Substitutions in a nanobody designed against a VapC family toxin

The target was a type II toxin-antitoxin system VapC family toxin from Micrococcales.

Target sequence: MNLLLDTHVLIWVRAGDPRLPDHFRTAIAEPTNKKFISAITAAEIAVKTTVGKLQAPAEITRSLEHLGFDELPFTHQHAQVLASLPLLHRDPFDRMLIAQALADDLTFLSVDSAVHQYKVKLLHP

Starting nanobody, numbered sequentially along the chain: QVQLQESGGGLVQAGGSLRLSCAASGSISDFKVVGWYRQAPGKQREFVAISFTTGGNYAGSVKGRFTISRDNAKNTVYLQMNSLEPEDTAVYYCNVWLGRRSYWGQGTQVTVSA

All structures and outcomes here were computed predictions, and none was measured in the lab.

The first variant combined K32N in CDR1 with W97I in CDR3, and it scored above the starting design. K32 had rested against target D104 and D105 and hydrogen bonded to the D104 backbone, whereas the shorter N32 bonded to the backbone of target A103. I97 still touched target Q77 and Q80, but gave up the tryptophan's contact with H76 and its hydrogen bond to Q80. Elsewhere, the backbone of binder R100 gained a hydrogen bond to target Q77, and binder S102 gained one to target Q80, against which binder Y37 no longer packed. A smaller residue at 97 may have let CDR3 settle closer, though neither substitution was tested alone. This variant became the working design.

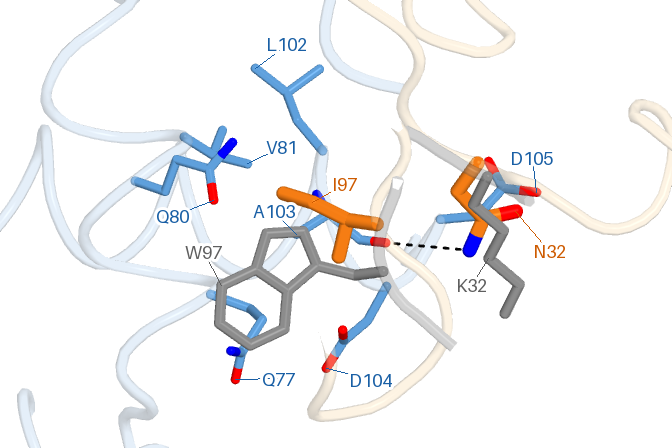
W97I and K32N near target Q77, Q80, A103 and D104, with old side chains in gray, new ones in orange and target residues in blue. Dashes in these pictures mark polar contacts in a single prediction; only those that persist from model to model count as bonds in the text.

T53N, in CDR2, scored about level with the working design and was not kept. Threonine had both packed against target D105 and hydrogen bonded to it. Asparagine retained only the bond, which suggests that the polar interaction mattered more than the packing.

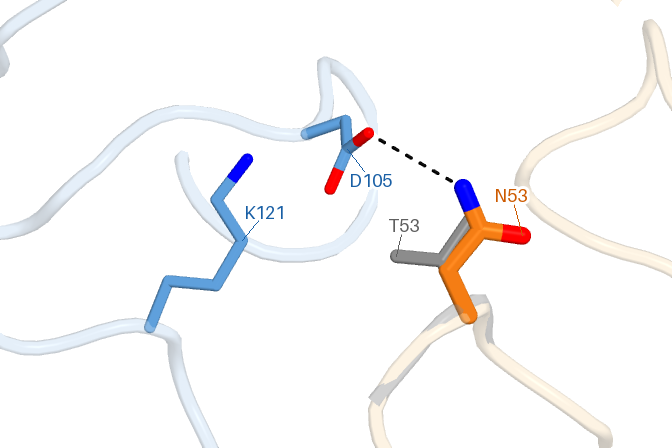
T53N beside target D105 and K121.

Next came F52Y with N57K, both in CDR2, and the pair scored far below the working design. F52 had lain against a hydrophobic patch formed by target V81, L85 and L102, while N57 had hydrogen bonded to the backbone of target S84 and touched P86. The variant could not be placed reliably on the target. A hydroxyl pushed into the patch or a new positive charge at 57 could each have been responsible.

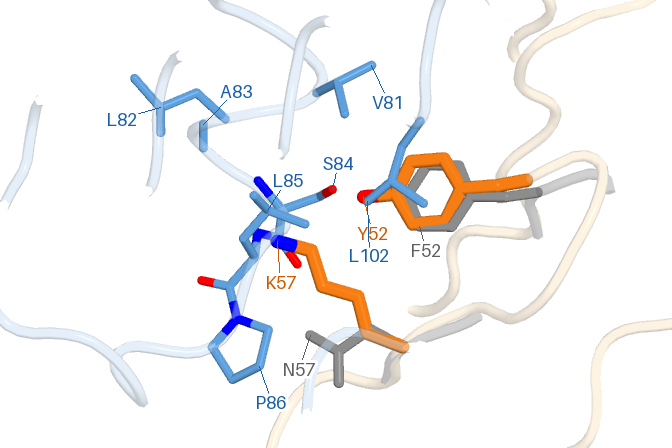
F52Y and N57K laid onto the earlier design's pose, near target V81, S84, L85, P86 and L102.

F52D, made alone, also scored far below the working design. No dependable pose emerged. Aspartate is short and charged, so it probably could not cover target V81, L85 and L102 as the ring had, and burying it there would mean shedding water with no polar partner in return.

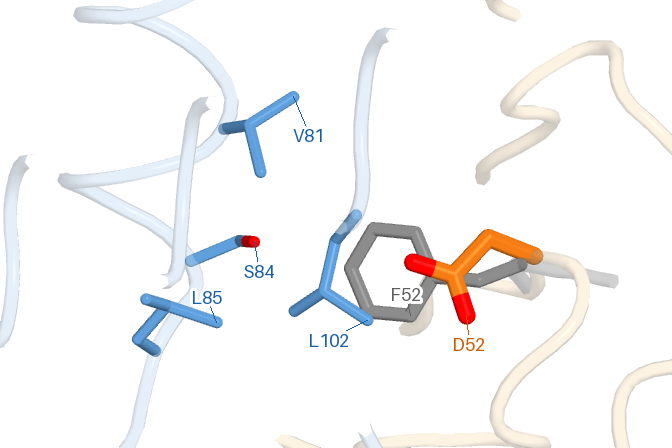
F52D laid onto the earlier design's pose, with target V81, S84, L85 and L102.

The following variant carried F52L and fell far below the working design. Leucine preserved the hydrophobic character of the position, yet the binder's placement became uncertain. The patch at target V81, L85 and L102 therefore seemed to need the reach or flat shape of phenylalanine as well as a nonpolar surface.

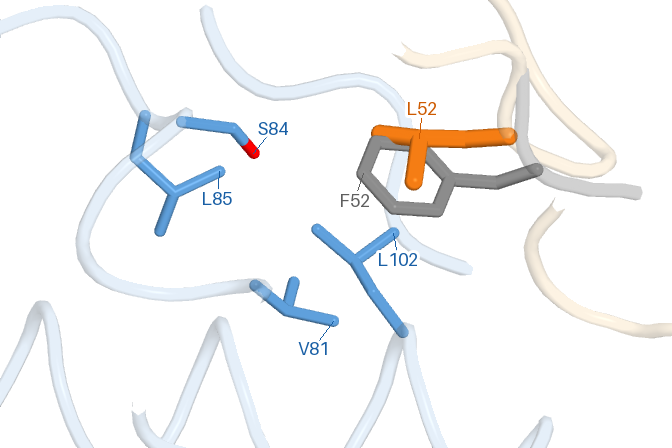
F52L facing target V81, S84, L85 and L102.

With N57D, the design scored far below the working design. The asparagine amide can donate a hydrogen bond to a backbone carbonyl, a likely reading of its bond to target S84. Aspartate has nearly the same shape but normally cannot donate, and its charge would sit poorly beside a carbonyl oxygen. That may explain why no convincing complex was predicted.

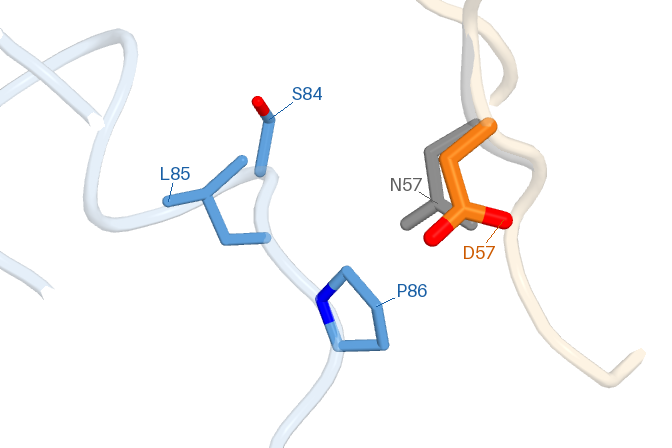
N57D laid onto the earlier design's pose, beside target S84, L85 and P86.

Two CDR3 substitutions, I97P and R100F, together scored far below the working design. I97 had packed against target Q77 and Q80, and the R100 backbone had bonded to Q77, but the variant had no trustworthy pose to compare. Proline restricts the backbone and removes an amide hydrogen, so it may have distorted the loop, although the phenylalanine could also have contributed.

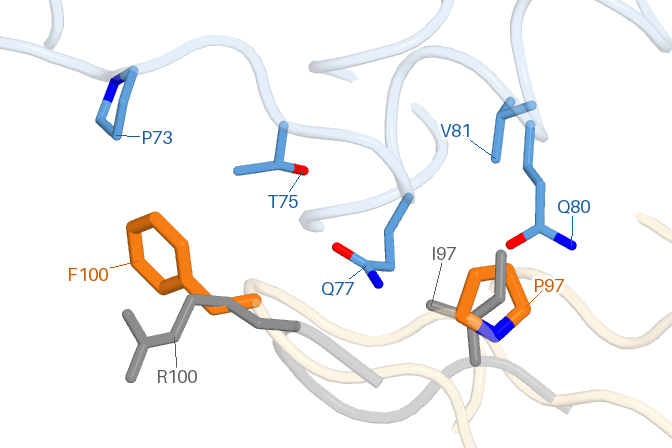
I97P and R100F near target T75, Q77 and Q80.

N57Y scored above the working design. The asparagine's bond to target S84 was lost, but tyrosine spread across target L85, P86 and K119 and hydrogen bonded to the K119 backbone. The backbone of binder G56 also gained a bond to K119. This target loop offers both nonpolar surface and polar backbone groups, which plausibly suits a ring tipped with a hydroxyl. N57Y joined K32N and W97I in the working design.

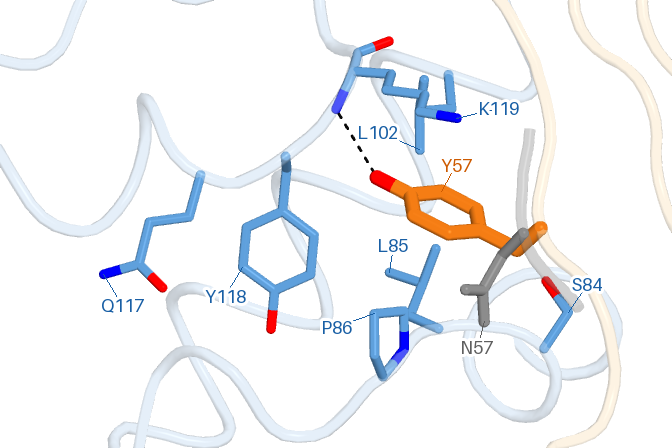
N57Y among target S84, L85, P86, Y118 and K119.

Pairing N32Y with N95T gave a variant that scored far below the new working design. N32 had hydrogen bonded to the backbone of target A103, and N95, in CDR3, to target Q80. Tyrosine may have been too bulky for the first site, or threonine too short for the second. With both changed and no reliable structure, the two explanations could not be separated.

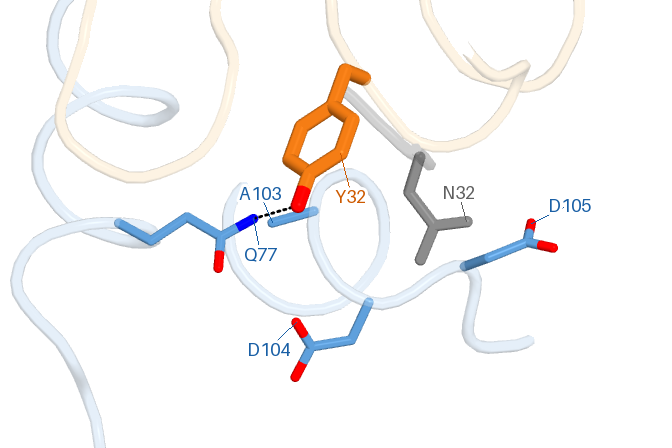
N32Y near target A103, D104 and D105.

R100K came next and scored far below the working design. In that design the arginine lay against target T75, and with lysine the prediction did not settle on a pose. Lysine keeps the positive charge and much of the length, so the contacts do not explain a loss this large.

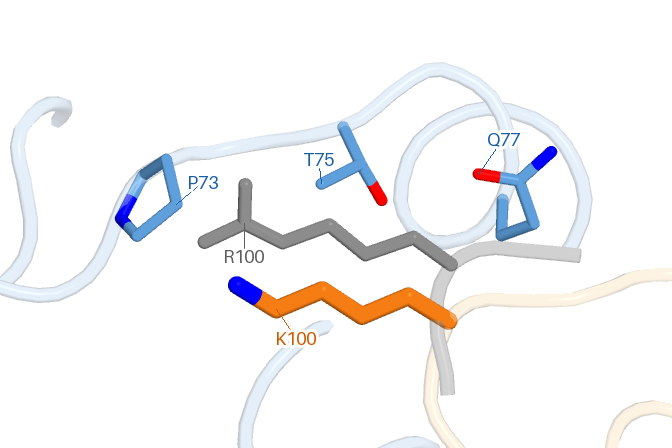
R100K laid onto the earlier design's pose, with target P73, T75 and Q77.

G56S and Y57L, made together, landed far below the working design. Both original residues had hydrogen bonded to target K119, and the variant could not be positioned with confidence. Leucine has neither the ring that covered target L85 and P86 nor a hydroxyl, making it a plausible cause, but serine could also have changed the shape of the loop.

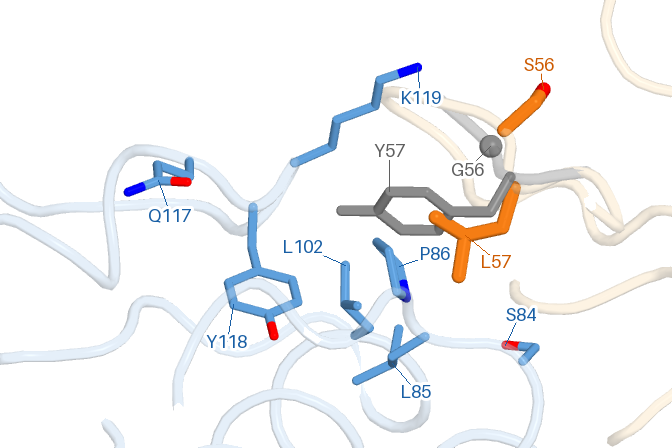
Y57L and G56S laid onto the earlier design's pose, near target L85, P86 and K119.

The single substitution Y57F scored far below the working design. The binder adopted a different pose, in which F57 met target L20, R25, I28 and A29 instead of L85, P86 and K119. Only the hydroxyl had been removed, so its apparent bond to the K119 backbone probably helped to hold this design at the original site.

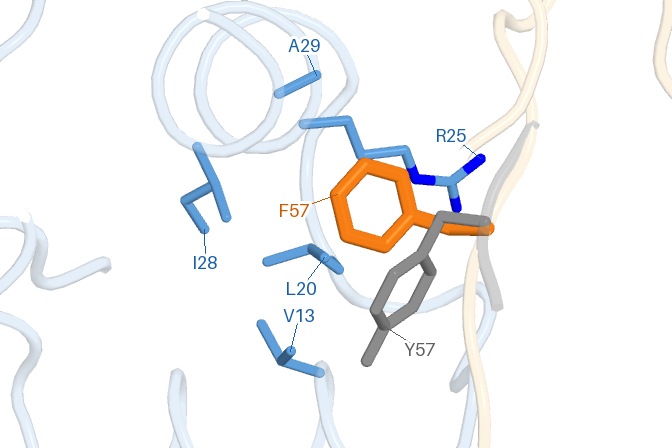
Y57F with the old binder laid onto the new pose, near target L20, R25, I28 and A29.

A variant carrying Y57N and I97Y scored far below the working design. It yielded no credible pose. Returning to asparagine undid the earlier gain along target L85, P86 and K119, but N57 had supported a defined complex before. This suggests that tyrosine at 97 added trouble of its own beside target Q77 and Q80, though it was not tested alone.

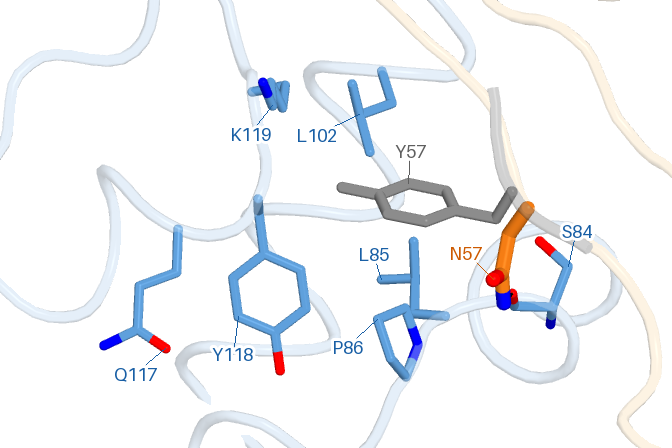
Y57N beside target S84, L85, P86 and K119.

F52S with S102D likewise scored far below the working design. The binder's position was left unresolved. A small serine at 52 could hardly replace the ring against target V81 and L102, in keeping with the other substitutions there. Aspartate may also have disturbed the hydrogen bond from binder S102 to target Q80, but its share of the loss is unknown.

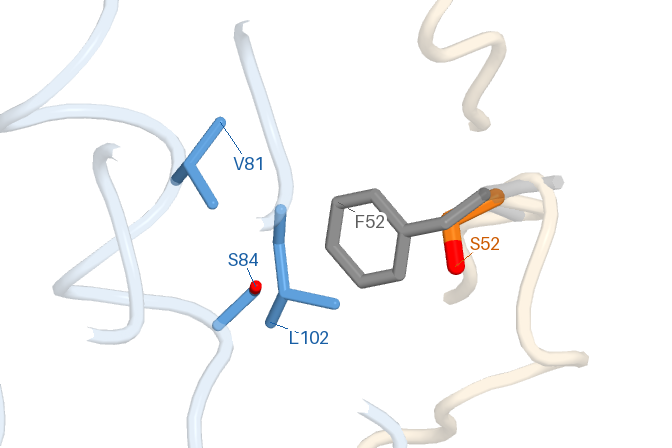
F52S laid onto the earlier design's pose, with target V81, S84 and L102.

T53N and G56S were then combined, and this variant scored above the working design. N53 kept the hydrogen bond to target D105 without the threonine's packing, and S56 kept the backbone bond to target K119. In CDR1, binder N32 gained a bond to the backbone of target L102, while binder V33 lost contact with target V81. Since neither new side chain added a contact, the benefit may have come from a small shift in how the loops sat. T53N had been neutral in an earlier design and G56S was never made alone, so the credit belongs to the pair. Both were carried into the working design.

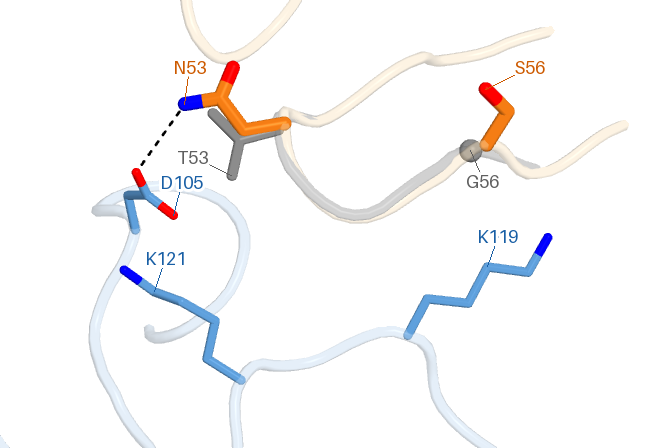
T53N and G56S near target D105, K119 and K121.

Y57N and I97Y were repeated in this updated working design and scored far below it. Once more, no reliable complex was predicted. N53 and S56 evidently could not make up for changing both the tyrosine on target L85, P86 and K119 and the isoleucine on target Q77 and Q80.

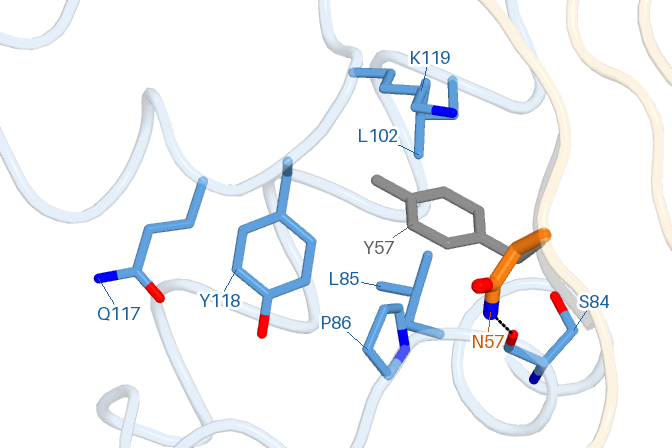
Y57N with target L85, P86, Y118 and K119.

Y57F was also made again, and it scored below the working design, though less severely than before. This time the ring stayed on target L85 and P86 and touched Y118, but lost both the packing and the hydrogen bond with K119. Because the residue remained at the same site, this comparison pointed more directly to a contribution from the hydroxyl. Y57 was retained.

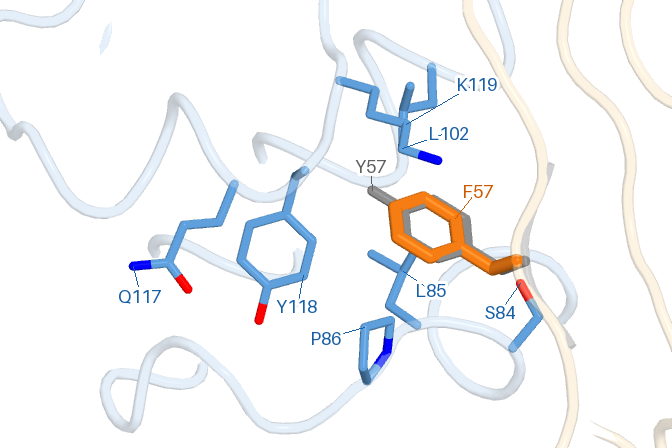
Y57F among target L85, P86, Y118 and K119.

R100S scored about the same as the working design and was not adopted. Serine lost the contact with target T75 but preserved the bond to target Q77, which is made through the binder's backbone. Neither the arginine's charge nor its length seemed necessary here. The result with lysine, obtained in an earlier design, remained unexplained.

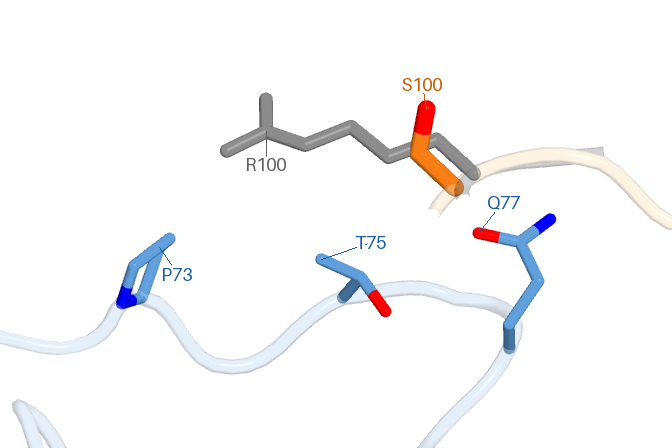
R100S beside target P73, T75 and Q77.

The best design overall carried K32N, T53N, G56S, N57Y and W97I. It scored far above the starting nanobody, and its interface was predicted with moderate confidence.

Final sequence: QVQLQESGGGLVQAGGSLRLSCAASGSISDFNVVGWYRQAPGKQREFVAISFNTGSYYAGSVKGRFTISRDNAKNTVYLQMNSLEPEDTAVYYCNVILGRRSYWGQGTQVTVSA

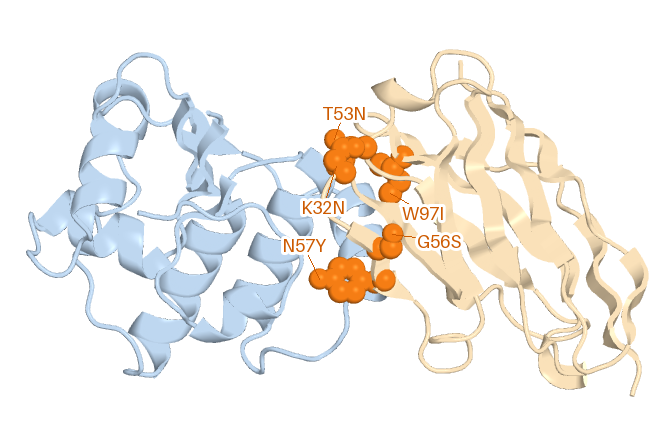
The whole final complex, with the target in pale blue, the binder in pale orange and the side chains that differ from the start as orange spheres.

Taken together, the predictions favored two aromatic residues in CDR2. Position 52 called for phenylalanine against target V81 and L102, and position 57 did best with tyrosine, which covered target L85 and P86 while bonding to the K119 backbone. Around them, the favored design used small polar residues for hydrogen bonds: binder N32 to the backbone of target L102 and A103, N53 to target D105, and T54 and the S56 backbone to target K119.

Elsewhere, the favored arrangement surrounded target Q80 with hydrogen bonds from binder Y37, N95 and S102, and set isoleucine at 97 against target Q77 and Q80. Position 100 reached target Q77 through its backbone and accepted arginine or serine. Binder F47 and I50 rested on target S84 and binder V33 on target A103, but these, like Y37 and T54, were never varied.

The predictions argued against aspartate or leucine at 52, aspartate or phenylalanine at 57, and lysine at 100. Proline or tyrosine at 97 and the other substitutions seen only in losing pairs deserve caution, on weaker evidence. Above all, the modelled interface favored keeping the phenyl ring at 52 and both the ring and the hydroxyl at 57.